Interviewer: The target is ribosome hibernation promoting factor from Pseudomonadota, possibly a single domain of it, and the binder is a nanobody. Numbering runs sequentially along each chain.
Target sequence: MNLNLSGHHLEITPAIREHVVSKLGKIERHFDNMIDVNVILSVEKLKQKAEANVHLSGKTIFVESDDTNLYVAIDNLIEKLDRQIIKHKEKQAARRHDESGNPPAVGQE
Starting binder, the first baseline: EVQLVESGGGLVQTGDSLRLSCAASGSDGPFFIMAWFRQAPGKQRELVARVGYGGYTKYADFAKVRFTISRDTAKQTVYLQMSSLRPEDTAVYYCAVVDLSRTYWGQGTQVTVSS

Designer: Every structure and every binding effect discussed here is computed, and none has been tested by experiment.

Interviewer: The first candidate is L100I, in CDR3. Does it weaken or strengthen binding to the target?

Designer: It weakens, by prediction. In the baseline, L100 packs against the target's L3, L5, R17 and V21, and its backbone pairs with the backbone of L5. The model gives no reliable placement for I100, so its contacts can't be read. Isoleucine is just as greasy as leucine, so side-chain shape may be what matters.

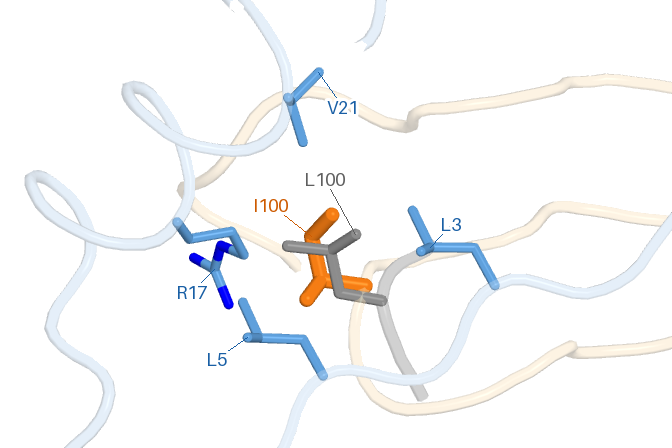
Close-up of L100I, with the old side chain in gray, the new one in orange and the target's L3, L5, R17 and V21 in blue. Here and below, any dashes link polar atoms that lie close in one sampled model; the description keeps to bonds found in a majority of the models.

Interviewer: The next candidate combines F32V in CDR1 with G54Y and Y56E in CDR2. How do you categorise it?

Designer: Affinity-reducing, as predicted. The binder's F32 sits on the target's M1, L3, L24 and M34. The backbones of G54 and Y56 each hydrogen-bond to E28, and Y56 also packs on E28 and R29. None of the new residues is placed reliably. Y56E puts a negative charge beside the target's acidic E28, a plausible problem, but the three replacements can't be separated.

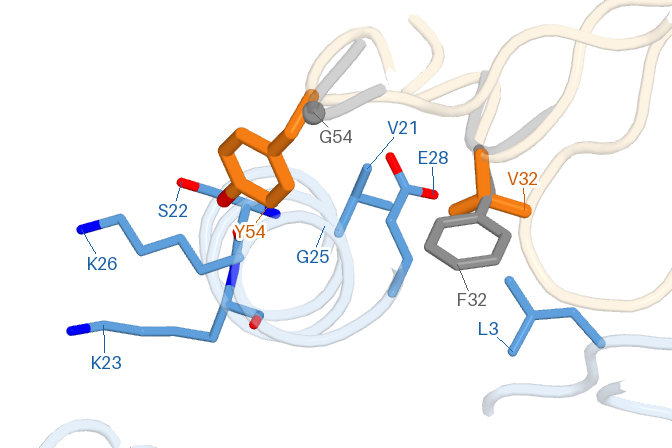
F32V and G54Y laid onto the earlier design's pose, near the target's L3, V21, S22, K23, G25, K26 and E28.

Interviewer: If the baseline carries G54A alone, does its binding get stronger?

Designer: No, binding is expected to stay about the same. G54's backbone bond to E28 is lost, while A54 packs on the target's G25. Elsewhere, F32 gains V21 and F31, K58 gains a salt bridge with D32, and I33 lets go of M1. These gains and losses may roughly cancel. The baseline keeps G54.

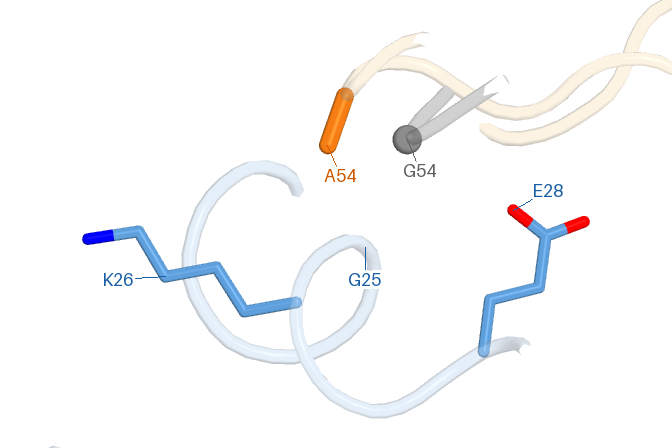
Close-up of G54A beside the target's G25, K26 and E28.

Interviewer: Now P30R in CDR1, Y56D in CDR2 and S101Q in CDR3, all together. Weaker or stronger?

Designer: Weaker, the model predicts. P30 packs on the target's E18 and V21, Y56 covers E28 and R29, and S101 makes only slight contact with L3 and N4. The replacements have no dependable placement. Aspartate at 56 again brings a negative charge towards E28, which may hurt, though any of the three could be responsible.

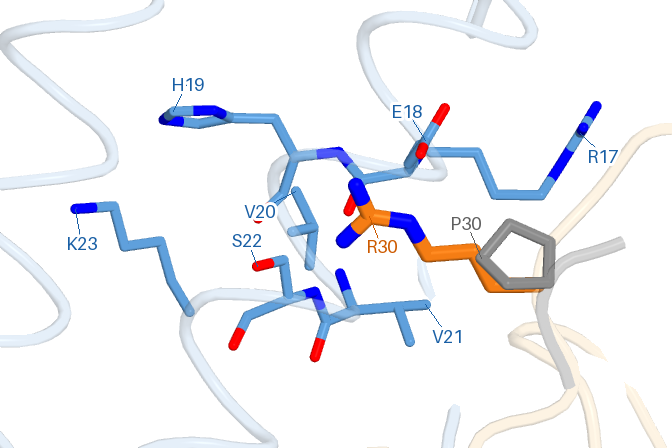
P30R laid onto the earlier design's pose, near the target's R17, E18, H19, V20, V21, S22 and K23.

Interviewer: Categorise Y53F, Y56H and L100M, made as a set.

Designer: Affinity-reducing, again as a prediction. Y53 packs on the target's V21 and S22, Y56 on E28 and R29, and L100 on the L3, L5, R17 and V21 patch. These are fairly conservative replacements, yet the model can't settle where the new side chains go. The contacts don't show which one costs binding.

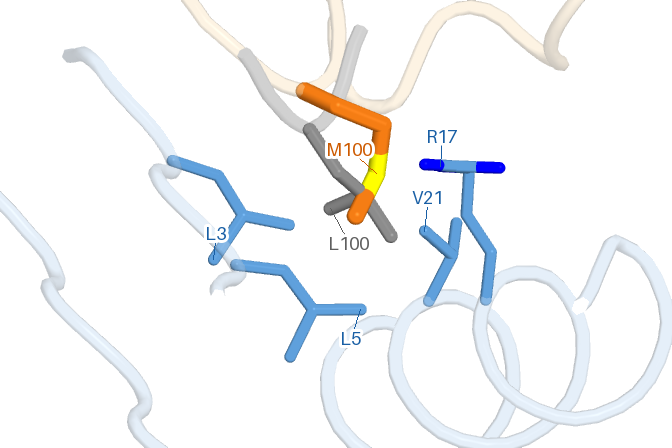
Close-up of L100M beside the target's L3, L5, R17 and V21.

Interviewer: Suppose the binder carries G29R, Y53R and G54S. Does it bind more strongly?

Designer: No, it is predicted to weaken instead. G29's backbone hydrogen-bonds to the target's R17, Y53 rests on V21 and S22, and G54's backbone reaches E28. No confident arrangement emerges for the replacements. Two added arginines bring positive charge to a region that already has R17, so repulsion is a possible cause, but the effect belongs to the set.

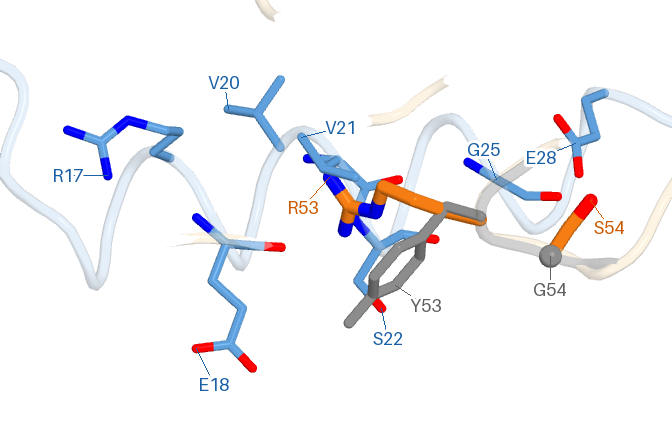
Y53R and G54S laid onto the earlier design's pose, near the target's R17, E18, V20, V21, S22, G25 and E28.

Interviewer: P30K is next, by itself. What does it do to binding?

Designer: It weakens it, by prediction. P30 offers a compact, nonpolar surface to E18 and V21. Lysine is long and charged, and the model can't place it with confidence. An attraction to the acidic E18 might have been hoped for, but it evidently doesn't make up for losing proline here.

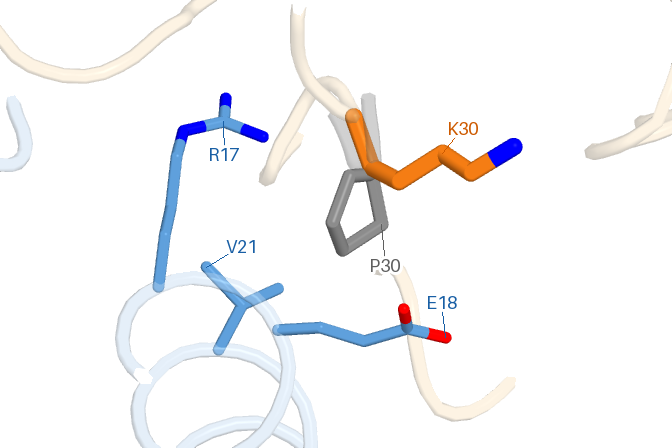
Close-up of P30K beside the target's R17, E18 and V21.

Interviewer: And I33T, in CDR1?

Designer: Affinity-reducing, according to the prediction. I33 packs on the target's M1. Threonine is smaller and more polar, so it probably offers less to a greasy methionine. Its own contacts aren't resolved well enough to describe.

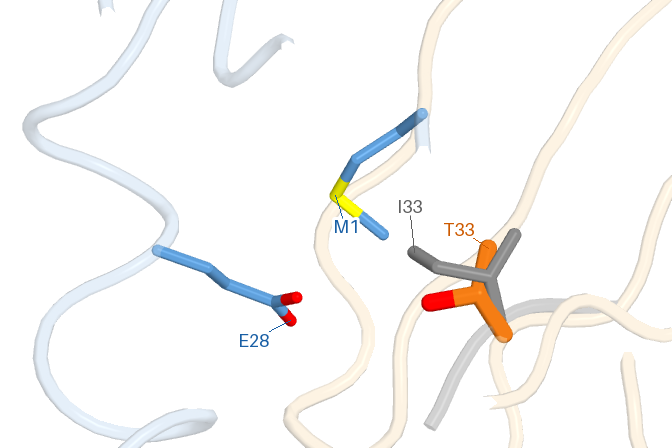
I33T laid onto the earlier design's pose, near the target's M1 and E28.

Interviewer: Back to position 30 with P30Y. Does binding get stronger?

Designer: No, the model expects it to weaken. Again, proline's packing on E18 and V21 is given up for a side chain with no trustworthy placement. Tyrosine is uncharged, so charge alone can't explain the losses at this position. Arginine, lysine and tyrosine are all much bulkier than proline, and that may be the shared difficulty.

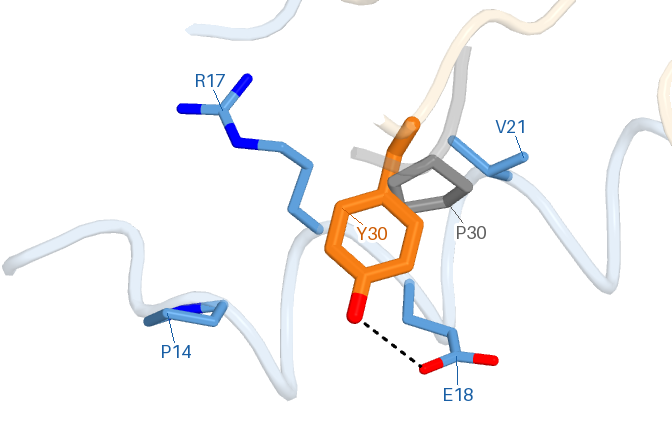
Close-up of P30Y beside the target's P14, R17, E18 and V21.

Interviewer: This candidate joins G54A and Y56F in CDR2 to V98Y in CDR3. Weaker, stronger or steady?

Designer: Stronger, by a plain margin in the prediction. V98 makes only slight contact with M1 and L3, whereas the side chain of Y98 hydrogen-bonds to the backbone of L3 and packs on it. F56 still packs on E28 and R29, though the backbone bond to E28 is absent. A54 makes only slight contact with G25 and K26.

The binder also shifts on the target. D99's backbone now bonds to R17 in place of G29's, L100 no longer packs on R17, and F32 gains V21 and E28. Tyrosine's added size and polar group may help at 98, but the gain belongs to the trio. All three replacements carry forward into the new baseline.

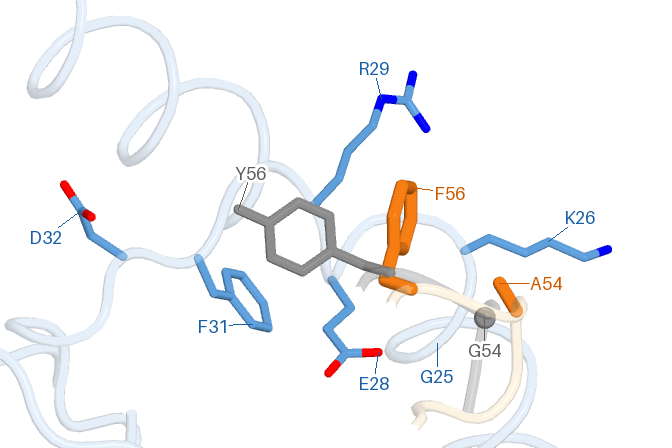
Close-up of Y56F and G54A beside the target's G25, K26, E28, R29, F31 and D32.

Interviewer: On that baseline, categorise R50Q and Y53P in CDR2 with Y98V in CDR3.

Designer: Strongly affinity-reducing, as predicted. R50 forms a salt bridge with the target's E28, Y53 packs on V21 and S22, and Y98 holds L3. Glutamine has no charge for a salt bridge, and valine has no group to hydrogen-bond to L3. Those are likely costs, but the model can't place the new residues and the blame can't be divided.

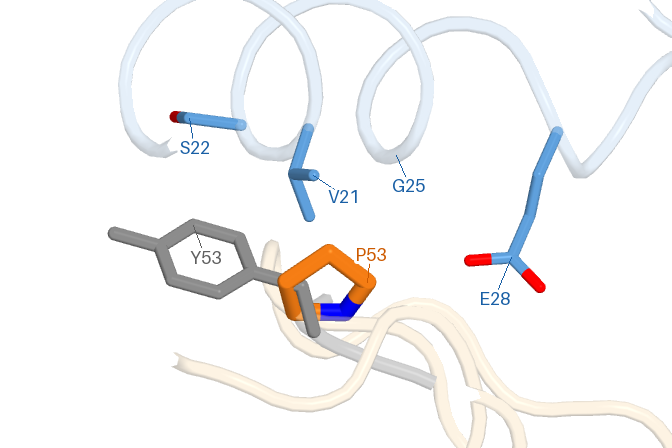
Close-up of Y53P beside the target's V21, S22, G25 and E28.

Interviewer: What if the binder carries F32W, G52Y and S101K?

Designer: Binding becomes much weaker, the model predicts. F32 is now well buried, touching M1, L3, V21, L24, G25 and E28. G52 only grazes E28, and S101 hydrogen-bonds to R17 and to the backbone of L5. The new side chains have no dependable positions. Lysine at 101 sets a positive charge near R17, and two other residues grow bulkier; any of these could be at fault.

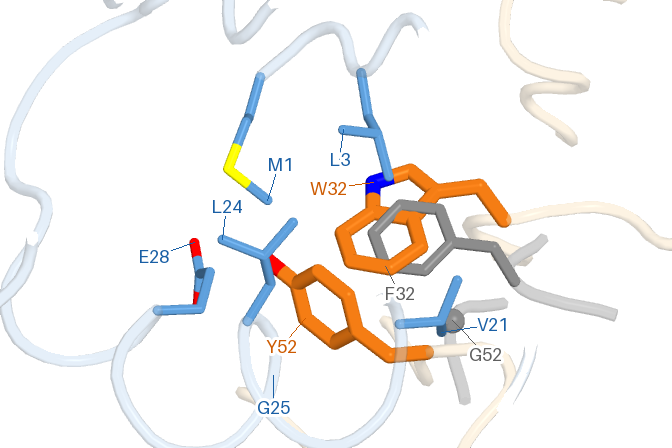
Close-up of F32W and G52Y beside the target's M1, L3, V21, L24, G25 and E28.

Interviewer: Position 33 again, this time I33F alone. Does it weaken or strengthen binding?

Designer: It strengthens it, and the predicted gain is large. In this baseline I33 makes only slight contact with E28, while F33 packs on the target's M1 and L3. Y53's backbone also gains a hydrogen bond to E28, A54 packs on G25, and F32 reaches F31. In exchange, F32 leaves M1 and K58 loses its bond to N33.

The larger, aromatic side chain probably covers the greasy M1 and L3 better. Since this is a single replacement, the gain is its own. I33F joins the baseline, alongside A54, F56 and Y98.

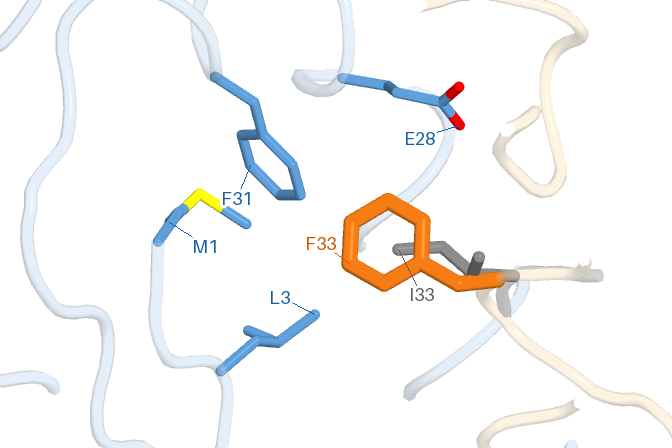
Close-up of I33F beside the target's M1, L3, E28 and F31.

Interviewer: F56L, then, in CDR2. How do you categorise it?

Designer: Affinity-reducing, with a large predicted loss. In the current baseline, F56 packs on E28 and R29, and its backbone hydrogen-bonds to E28. L56 keeps the packing but not that bond. The binder shifts, F32 loses F31, and A54 loses G25 and E28. Leucine is greasy but not aromatic, so the flat ring may be what this spot favors.

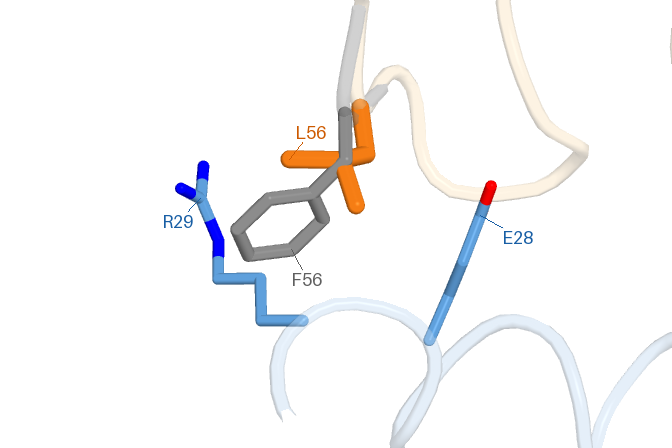
Close-up of F56L beside the target's E28 and R29.

Interviewer: Next come P30N in CDR1 and L100R and S101Y in CDR3. Is binding stronger with all three?

Designer: No, it is predicted to be far weaker. L100 now packs on L3, L5, V20, V21 and L24, P30 covers E18 and V21, and S101 hydrogen-bonds to R17. The replacements aren't confidently placed. Putting a charged arginine where leucine fills a greasy patch is a likely cost, but this candidate doesn't isolate it.

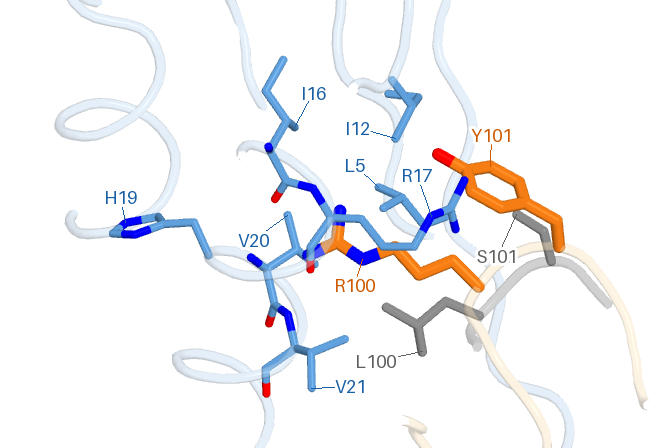
L100R and S101Y laid onto the earlier design's pose, near the target's L5, I12, I16, R17, H19, V20 and V21.

Interviewer: Now F56Y, which restores the starting residue, with D99S and L100G. Weaker or stronger?

Designer: Much weaker, by prediction. D99 packs on the target's R17 and bonds to it through its backbone, L100 fills the greasy patch, and F56 sits on E28 and R29. The model has no firm placement for the new residues. Glycine has no side chain to fill the patch, a probable loss, but the set doesn't show how much each replacement matters.

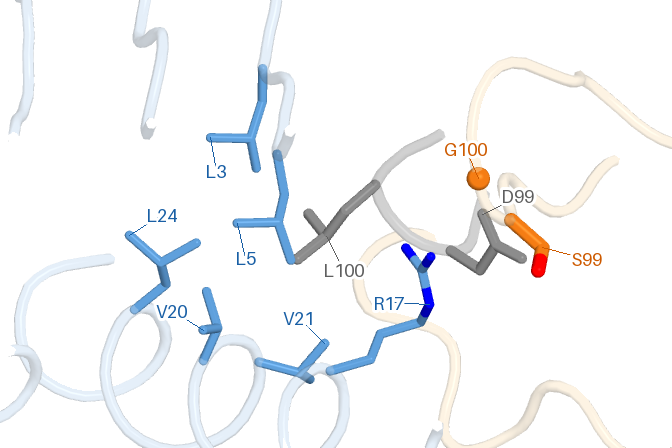
L100G and D99S laid onto the earlier design's pose, near the target's L3, L5, R17, V20, V21 and L24.

Interviewer: D99E keeps the negative charge. What happens to binding?

Designer: It is expected to fall sharply. E99 has no lasting contact with the target, so both the packing on R17 and the backbone bond to it vanish. Y98 also loses its hold on L3, and A54 loses E28. New salt bridges from R50 and K58 to D32 don't compensate. Glutamate is longer than aspartate, so size seems to matter here as well as charge.

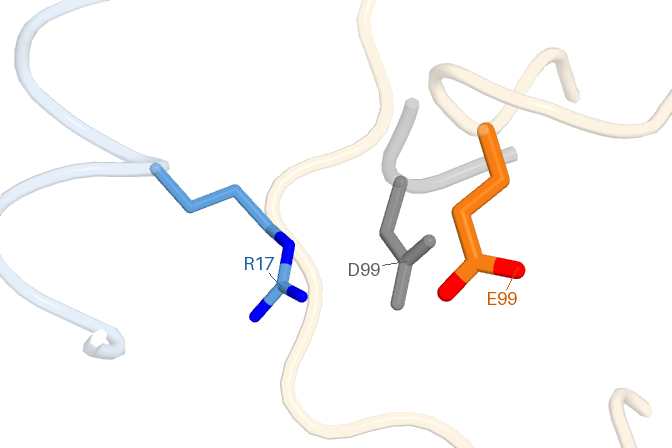
Close-up of D99E beside the target's R17.

Interviewer: L100I returns, on the current baseline. Categorise it.

Designer: Affinity-reducing, and by a large predicted margin. I100 keeps the backbone pairing with L5 and still packs on L3, L5, V20 and V21. It gains R17 but loses L24, while D99 no longer packs on R17. R50 picks up a salt bridge with D32. Those modest changes don't fully explain so large a drop; leucine's shape may simply suit the patch better.

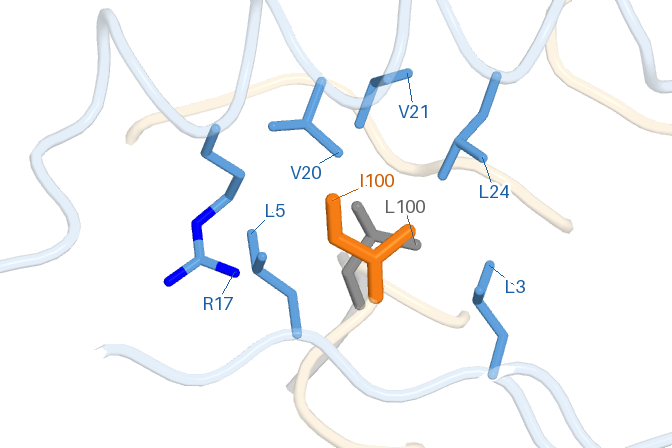
Close-up of L100I beside the target's L3, L5, R17, V20, V21 and L24.

Interviewer: And D99S by itself: does binding get stronger?

Designer: No, the prediction is much weaker binding. S99 makes no stable contact with the target, so D99's packing on R17 and its backbone bond are both gone. R50 gains a salt bridge with D32, which isn't enough. Serine is smaller and uncharged, which probably leaves little to hold the basic R17.

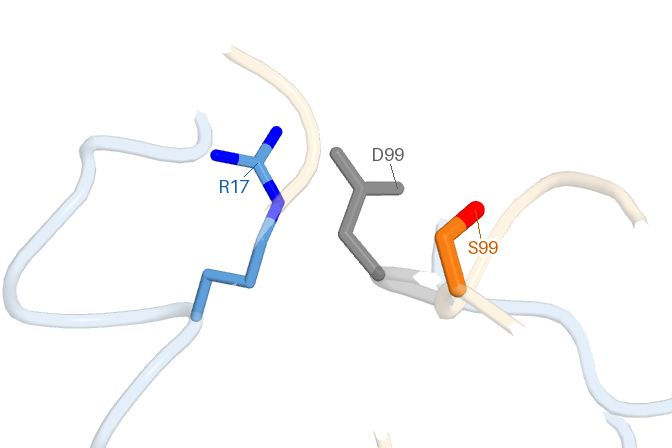
Close-up of D99S beside the target's R17.

Interviewer: So which design comes out on top?

Designer: The baseline that carries G54A, Y56F, V98Y and I33F. It is predicted to bind far better than the starting binder.
Best design: EVQLVESGGGLVQTGDSLRLSCAASGSDGPFFFMAWFRQAPGKQRELVARVGYAGFTKYADFAKVRFTISRDTAKQTVYLQMSSLRPEDTAVYYCAVYDLSRTYWGQGTQVTVSS

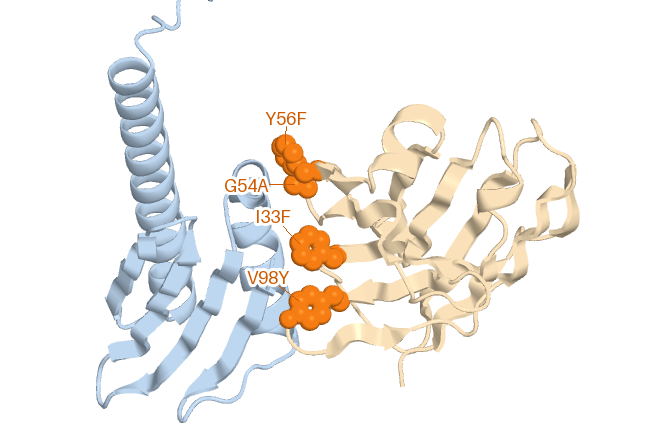
The whole complex, with the target in pale blue, the binder in pale orange and the side chains that differ from the start as orange spheres.

Interviewer: What does this target want from a binder?

Designer: The predictions favor a greasy CDR1 and CDR3 surface against M1, L3, L5, V21 and L24, with more specific contacts at E28 and R17.

In CDR1, keep the compact proline at 30: arginine, lysine and tyrosine are all unfavorable, alone or in a set, and asparagine appears only in a losing set. Phenylalanine at 33 has the clearest support, since it gains alone while threonine loses alone. Keep F32 too, though valine and tryptophan there are tried only alongside other replacements.

In CDR2, an aromatic residue at 56 looks important. Leucine alone is costly, and acidic residues appear only in losing sets. Whether phenylalanine beats tyrosine is unresolved. Alanine at 54 is tolerated, and Y53 and R50 are best left alone, with the caution that their replacements always come in groups.

In CDR3, leucine at 100 and aspartate at 99 are the firmest demands: even isoleucine, glutamate or serine is predicted to cost binding. Tyrosine at 98 suits the backbone of L3, though its share of the gain isn't isolated. A small, polar serine at 101 fits beside R17, and its larger replacements all sit in losing sets.

Avoid extra negative charge near E28, extra positive charge near R17, and polar or poorly shaped side chains against the greasy patch. The charge warnings rest mostly on grouped replacements, so they are sensible cautions, not settled rules.